The target is a TIGR03618 family F420-dependent PPOX class oxidoreductase from Solirubrobacterales.

Target sequence: MATNPNPTLDDGVRALLEQPNLAFVSTLREDGSILTVPTWVDVDGDEVLLNTEERRRWLHNVRDRGHITITLADRENPYEYVSISGEVASEATEGAFEHGDRMAKKYLGQDRYPFHREGDVRVLLRIRPQRVQHVR

Starting binder: SVQALIKAFIQFLKDQGIDDGYEVVSMLHEMKAAFKISDSDYKEILEAVYKYWKKEGNEEAIKSLLEAMSKEERKDLYKSLSK

A model of the two together, with the target as the first chain:
């Protein structure tokens, strides 16, 4: 952890997280290599929210090794981007389905998440930032 | 074009070492809006991933892909493969 931690998200960073910008999450595999995959993202106060599903590999990576980095560029200006490194503050299945519907509205313009599969267990992660980089 | 996206996506799978069909389907759902993936494009990408893993002889990846797909999606895939 840095000697000058950055636990808060300023308005500019929050705006990028609120807009339907595609994010990429990077997590550590057991052998130390990086797995990077696209994902949807949300924000609540100073926490980054990720809605995922129990079977996803990156979820298990972050459970096992703790670290996650979330990176996104502005859809309209790819020179503006945010990178947030942090750790999981909480996991919940309660309310995860309803949050998934909010994400479907944000990213797809639909009131309901349309891609549920039989047996899905939605997981809502709240990420506490430790390092925030905003390039503008 | 969908063909350019297919090439890039398969290269991404190779580079990331992703051989799990559940991951493929999940990623495509999350990419849908950003890459403007139509239902037709989605079917083409799934077929290309299937053929890629078949050429590689990766039967476990193929099994996971089929399991991650809906019944309707599997029907569409089999129909497409029969052409």
């Amino acid at each position: 952890m840095a000697t000058n931690p950055n636990p808060t998200l300023d308005d500019g960073v929050r705006a990028l997280l609120e807009q339907p910008n595609l994010a990429f999450v990077s997590t550590l595999r057991e052998d130390g290599s990086i797995l990077t995959v696209p994902t949807w993202v949300d924000v609540d106060g100073d926490e980054v929210l990720l809605n995922t599903e129990e079977r996803r590999r990156w979820l298990h990576n972050v459970r096992d090794r703790g670290h996650i980095t979330i990176t996104l560029a502005d859809r309209e200006n790819p020179y503006e981007y945010v990178s947030i490194s942090g750790e999981v503050a909480s996991e919940a299945t309660e309310g995860a389905f309803e949050h998934g519907d909010r994400m479907a509205k944000k990213y797809l313009g639909q009131d309901r998440y349309p891609f549920h599969r039989e047996g899905d267990v939605r997981v809502l992660l709240r990420i506490r930032p430790q390092r925030v980089q905003h390039v503008r | 074009s969908v063909q350019a996206l297919i090439k890039a996506f398969i290269q991404f799978l190779k580079d990331q070492g992703i051989d799990d069909g559940y991951e493929v389907v999940s990623m495509l759902h999350e990419m849908k809006a950003a890459f403007k993936i139509s239902d037709s494009d989605y079917k083409e990408i799934l077929e290309a991933v299937y053929k890629y893993w078949k050429k590689e002889g990766n039967e476990e990846a193929i099994k996971s892909l089929l399991e991650a797909m809906s019944k309707e999606e599997r029907k569409d895939l089999y129909k497409s493969l029969s052409k």

Every structure and binding outcome here is computed, and none has been measured.

Y22K/M27E/F35Y comes out far behind the starting binder, the initial parent, in the prediction. The binder's Tyr22 hydrogen-bonds to target Glu53 and lies against Arg55, Arg56 and Arg117. Lysine forms salt bridges to target Glu53 and Asp120 but brings positive charge near Arg55 and Arg117, which may cancel the benefit. Binder Glu27 pairs with target Arg56 and Tyr35 rests on target Leu22, yet these gains do not rescue the mutant.

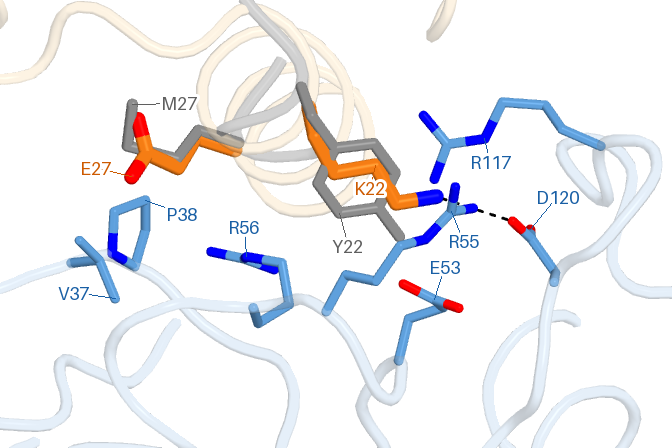
Y22K and M27E near target Val37, Pro38, Glu53 and Arg56, with old side chains gray, new ones orange and target residues blue. Each close-up shows one of several predicted models, with close polar atoms joined by dashes; the description keeps to bonds found in a majority of the models.

Y22S/M27Y/A33R ranks worse. Serine hardly reaches the target arginines that the binder's Tyr22 covered. Tyr27 keeps methionine's contacts with target Val37 and Pro38, while Arg33 bonds to the backbone of target Tyr107 but approaches the like-charged Arg75. Binder Glu23 also loses its bonds to target Arg56 and Arg57, so the cost may extend beyond the swapped sites.

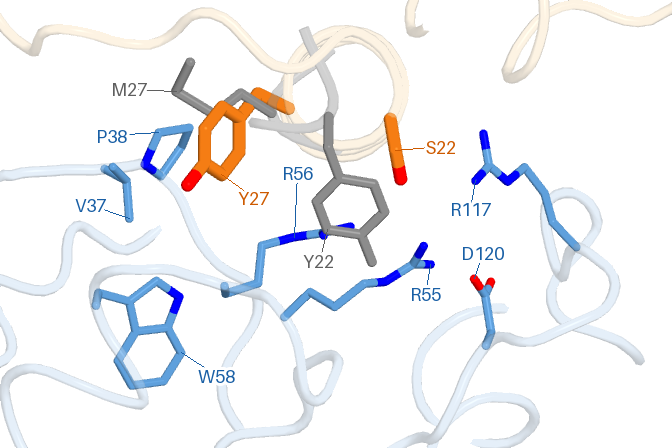
Y22S and M27Y with target Val37, Pro38, Arg55, Arg56 and Arg117.

I18W/S26Y/H29E is predicted to be very harmful, leaving no reliable binding pose. In the parent, Ile18, Ser26 and His29 touch target Leu35, Arg56 and Phe115, respectively. The large new rings may not fit, but there are no trustworthy contacts to check.

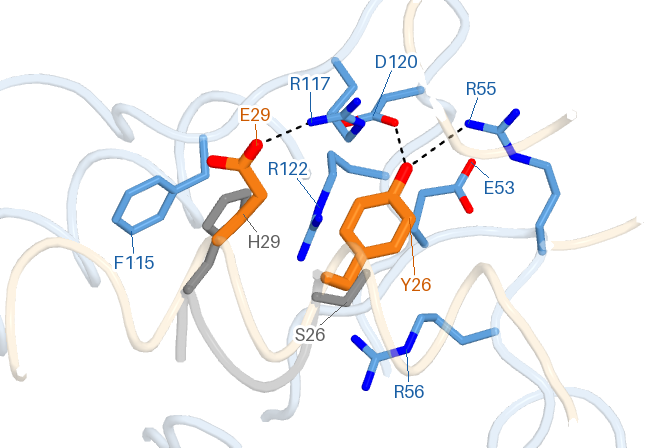
S26Y and H29E with target Arg56, Phe115 and Arg117.

With Y22E/S26R/E30R, the design ranks far worse and again cannot be placed with confidence. The binder's Glu30 had a salt bridge to target Arg56, and Ser26 sat against that same residue. Putting arginine at both sites plausibly creates repulsion.

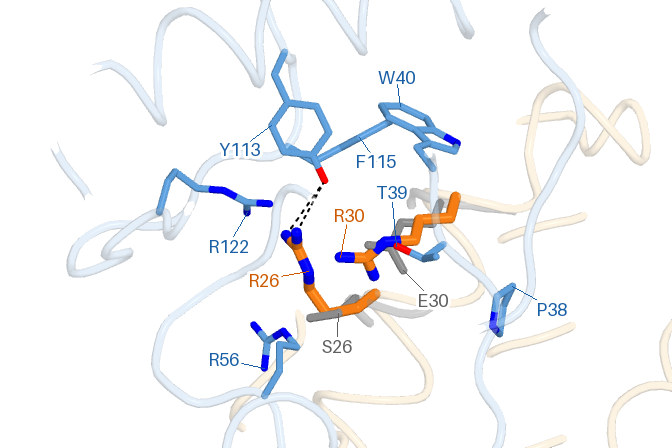
E30R and S26R with target Pro38, Thr39, Trp40 and Arg56.

Q16M/I18L/E23R falls far behind in the prediction, with no dependable pose. Methionine cannot make the side-chain hydrogen bond from binder Gln16 to the backbone of target Thr36, and leucine reshapes the contact with target Leu35. Reversing the charge of binder Glu23, a partner of target Arg56, is a likely culprit, though it is not tested alone.

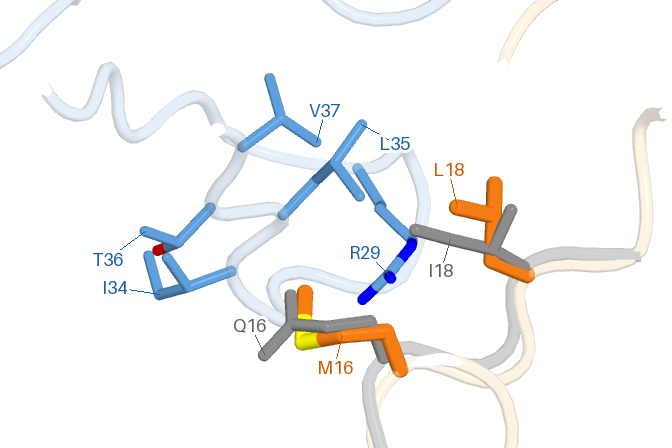
Q16M and I18L laid onto the parent's pose, near target Arg29, Leu35 and Thr36.

F12H/I18N/E30G also ranks far worse, and its position on the target is uncertain. The binder's Phe12 and Ile18, which cover Pro38 and Leu35 on a target strand, both become more polar. Glycine removes the side chain that lay on target Thr39 and Trp40, and may loosen the binder's second helix.

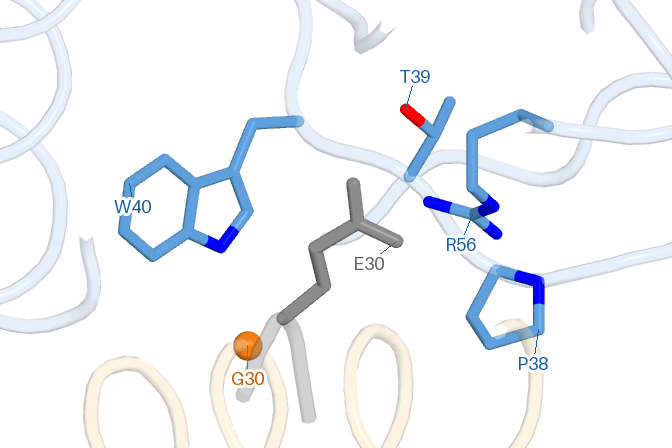
E30G laid onto the parent's pose, beside target Thr39, Trp40 and Arg56.

F12L/Y22R is predicted to be harmful. Leucine fails to hold the contact that the binder's Phe12 made with target Pro38. Arg22 finds target Asp120 but, like lysine earlier, sits near Arg55 and Arg117. Lost packing and charge repulsion could both contribute.

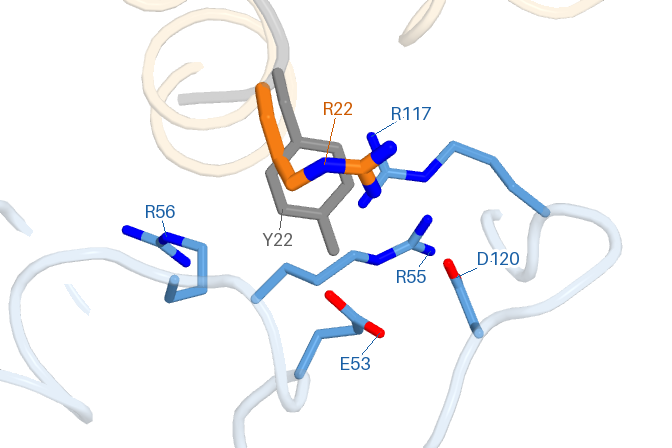
Y22R among target Glu53, Arg55, Arg56, Arg117 and Asp120.

D15A/M27A/K32R comes out ahead in the prediction and becomes the parent. Binder position 15 has no lasting target contact either way, and Arg32 lies on target Phe115 as lysine did. Ala27 keeps target Pro38 while giving up Val37. The contacts do not explain the gain, although a small residue at 27 might let the second helix sit more comfortably.

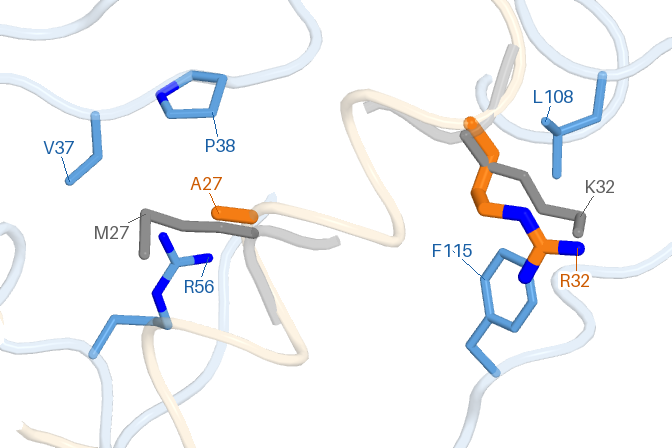
M27A and K32R with target Val37, Pro38 and Phe115.

E30S/M31L ranks better still, and both swaps are carried forward. Binder Ser30 gives up the salt bridge to target Arg56 and the packing on Trp40, but stays against Pro38 and Thr39 and keeps the backbone hydrogen bond to Trp40. Leu31 adds target Leu22 to methionine's contact with Pro38, a good match between nonpolar surfaces. Farther away, binder Glu73 pairs with target Arg117 as Tyr22 leaves it. Either swap could be responsible, but the salt bridge at 30 is evidently dispensable here.

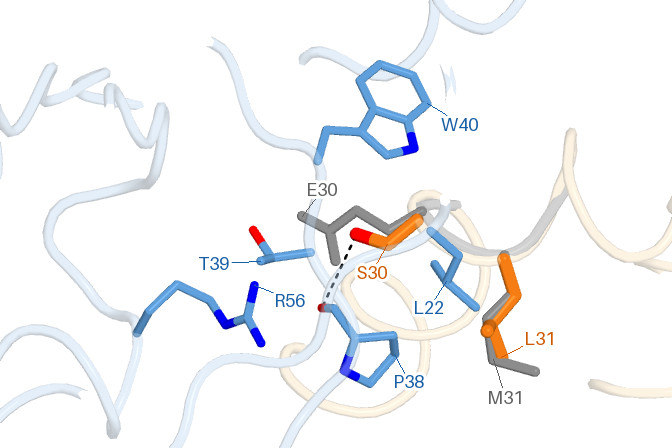
E30S and M31L with target Leu22, Pro38, Thr39, Trp40 and Arg56.

H29Y/S30Q/L31F lands far behind in the prediction. All the new side chains touch more of the target: Tyr29 adds Tyr113 and Pro114, Gln30 adds hydrogen bonds to Trp40, and Phe31 adds Phe24. Meanwhile binder Phe12 loses a contact it had acquired with target Val37. The extra bulk may shift the helix, and more contacts need not mean a better fit.

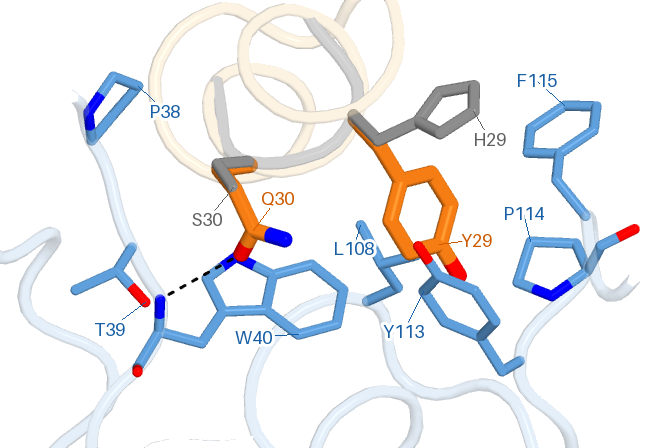
S30Q and H29Y with target Trp40, Tyr113, Pro114 and Phe115.

S26G/H29D/R32V is predicted to be helpful and becomes the new parent. Binder Asp29 stays on target Phe115 and adds a salt bridge to Arg117, while Val32 offers Phe115 a compact nonpolar surface. Gly26 barely grazes target Arg56. It may make room for binder Glu23, which now lies against Arg57 and bonds to the backbone of Trp58 in a target helix. Binder Ile18 also regains target Leu35, though Ala34 loses target Leu22. The credit belongs to the swaps as a set.

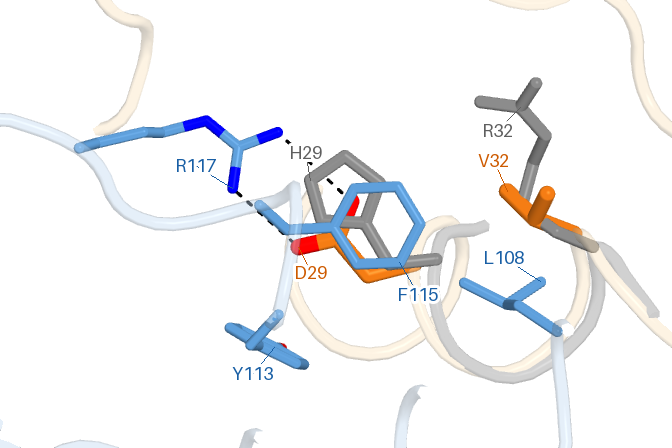
H29D and R32V with target Phe115 and Arg117.

Y22E/V25A/S30Q ranks far worse. Glu22 pairs with target Arg55 and Arg56 but sits near the negative Glu53, so this mixed patch seems awkward for either charge. Ala25 largely gives up valine's contact with target Arg117, and Gln30 again adds bonds around target Trp40 in a losing mutant. Binder Glu23 loses its hold on target Arg56 and Trp58, which may matter more than the additions.

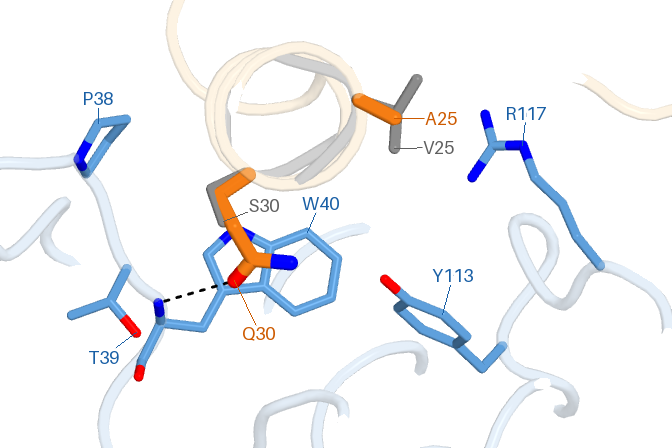
S30Q and V25A with target Thr39, Trp40, Tyr113 and Arg117.

The prediction puts E23I/S30N/A68Y far behind. Isoleucine still touches target Arg56 and Arg57, but cannot make the salt bridge or accept the hydrogen bonds that the binder's Glu23 did. That loss plausibly outweighs the new contacts of Asn30 with target Pro38 and Trp40, and of Tyr68 with target Arg55, Arg56, Arg117 and Asp120.

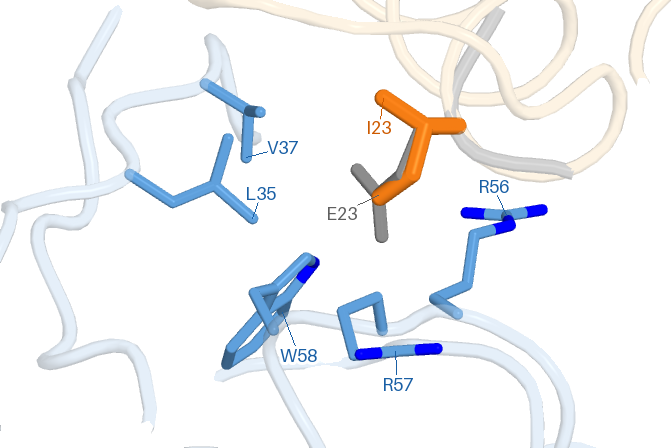
E23I beside target Arg56, Arg57 and Trp58.

Y22T/V32R/M69R is predicted to be strongly harmful. Threonine touches target Arg55 and Arg56 but lacks the hydrogen bonds that the binder's Tyr22 makes to them in this parent. Arg69 hardly meets target Arg117, and binder Ala33 slips off target Tyr107. Arg32 still lies on target Phe115 and appeared in an earlier parent, so suspicion falls more on the other swaps.

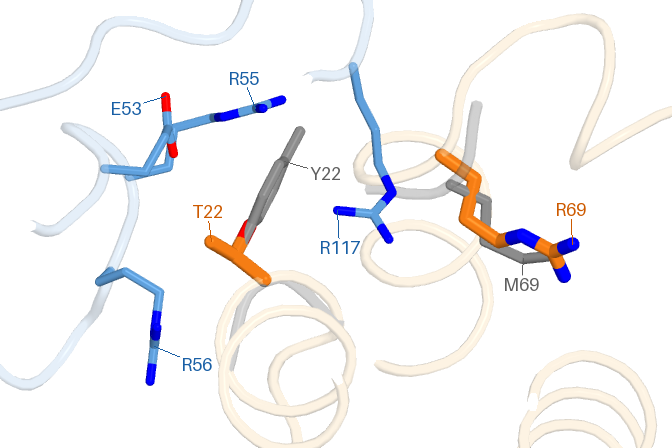
Y22T and M69R with target Arg55, Arg56 and Arg117.

For I18T/G26A/L31A, the ranking is far worse. Thr18 leaves target Leu35, and Ala31 reaches neither Leu22 nor Pro38 on the target, so nonpolar packing goes at both sites. Ala26 presses on target Arg56 while binder Glu23 loses its salt bridge there, which hints that even a methyl group may intrude.

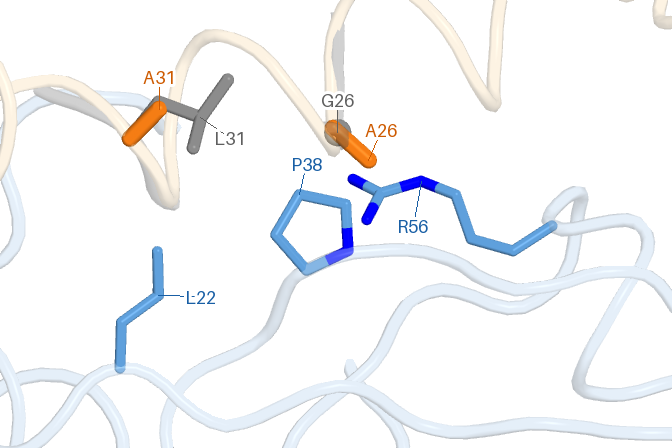
L31A and G26A with target Leu22, Pro38 and Arg56.

Y22P/M69E comes out behind in the prediction. Proline keeps the packing on target Arg55 and the backbone bond to Arg56, but not tyrosine's hydrogen bond to Arg55. Glu69 gains a salt bridge to target Arg117, while binder Glu23 loses Arg56 and Leu31 loses target Leu22. The new pair at the edge apparently cannot repay these central losses.

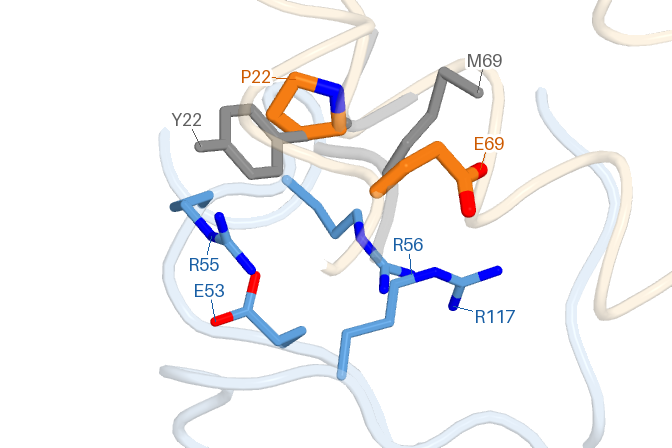
Y22P and M69E with target Arg55, Arg56 and Arg117.

Y22F/D29H/A68E ranks far worse. Phenylalanine keeps the ring against target Arg55 but has no hydroxyl to bond with it. His29 gives up the salt bridge to target Arg117, and Glu68 forms one instead. Binder Ile18 also leaves target Leu35, and Glu23 loses its bond to Trp58. The hydroxyl may matter, but this mutant does not isolate it.

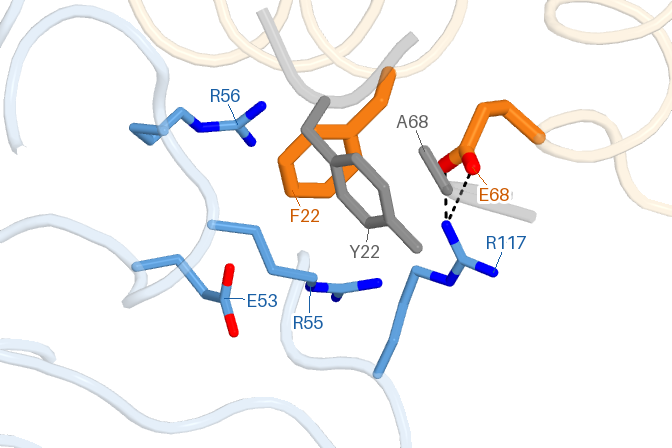
Y22F and A68E with target Arg55, Arg56 and Arg117.

F12Y/Q16M/D29N is predicted to be harmless, ranking about level with the parent, which is kept. Tyr12 trades packing on target Val37 and Pro38 for a hydrogen bond to the Thr36 backbone. Met16 loses its own bond to that backbone but adds packing on target Leu35, so the changes may compensate. Asn29 stays on target Phe115 without the Arg117 salt bridge, suggesting that this charge is not essential.

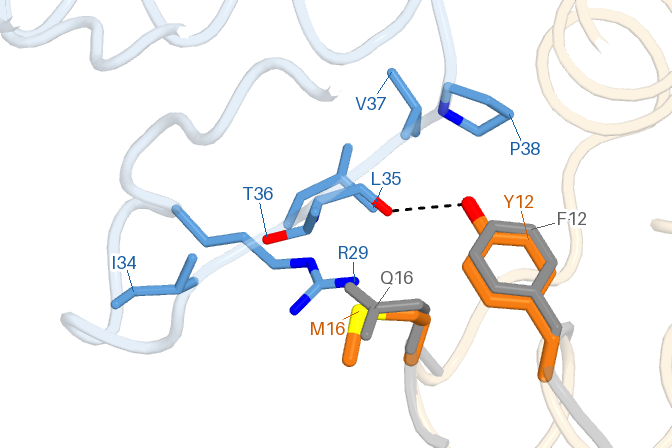
Q16M and F12Y with target Arg29, Leu35, Thr36, Val37 and Pro38.

E23G/D29M/L31F drops far behind in the prediction, and no credible pose emerges. It strips away the binder's Glu23 side chain, removes the charge facing target Arg117, and puts a larger ring where Leu31 met target Leu22 and Pro38. Any of these could contribute.

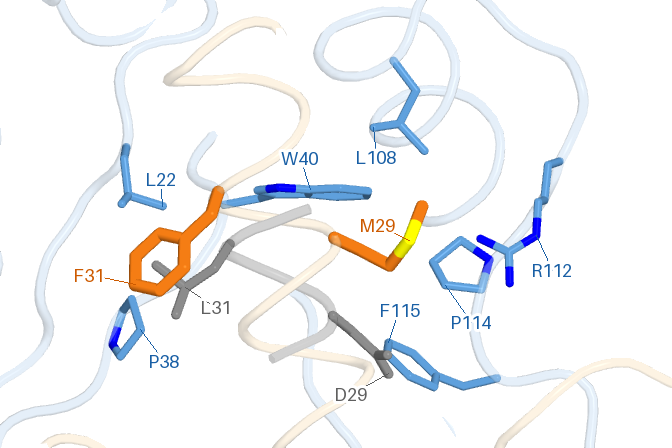
D29M and L31F with target Leu22, Pro38, Trp40 and Phe115.

The best design overall carries D15A/S26G/M27A/H29D/E30S/M31L/K32V. It ranks far better than the start, and its predicted interface is confident.

Final binder: SVQALIKAFIQFLKAQGIDDGYEVVGALDSLVAAFKISDSDYKEILEAVYKYWKKEGNEEAIKSLLEAMSKEERKDLYKSLSK

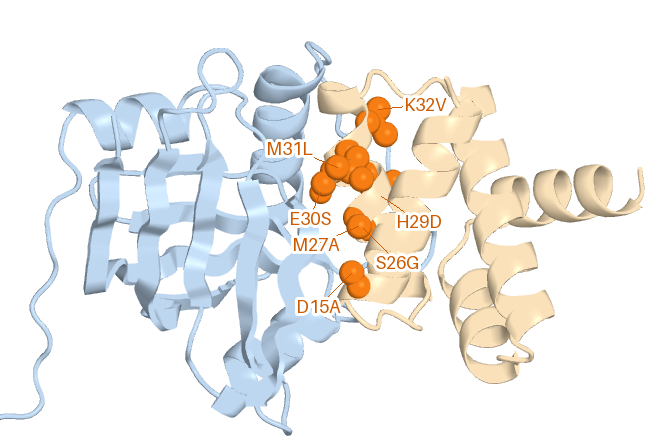
The whole final complex, with the target pale blue, the binder pale orange and side chains that differ from the start as orange spheres.

Because swaps always came in groups, preferences at single positions are inferences. Along the target strand from Leu35 to Thr39, the predictions favor an aromatic residue at binder position 12, isoleucine at 18 and leucine at 31, which also reaches target Leu22. Binder position 16 takes glutamine, or methionine alongside Tyr12.

At the target's Arg55 to Trp58 stretch, they favor binder Tyr22, with both ring and hydroxyl, and Glu23, with its salt bridge and hydrogen bonds to the target backbone. Every mutant that replaces either ranks worse. Binder positions 26, 27 and 30 do best small, as glycine, alanine and serine, with the backbone at 30 bonding to target Trp40. Target Phe115 and Arg117 suit valine at binder positions 25 and 32 and aspartate, or perhaps asparagine, at 29.

The predictions disfavor positive charge facing target Arg56, either charge at binder position 22, bulky residues at 26 and 27, and phenylalanine or alanine at 31. Extra bonds at the edge appear to be a poor trade when the central contacts are lost.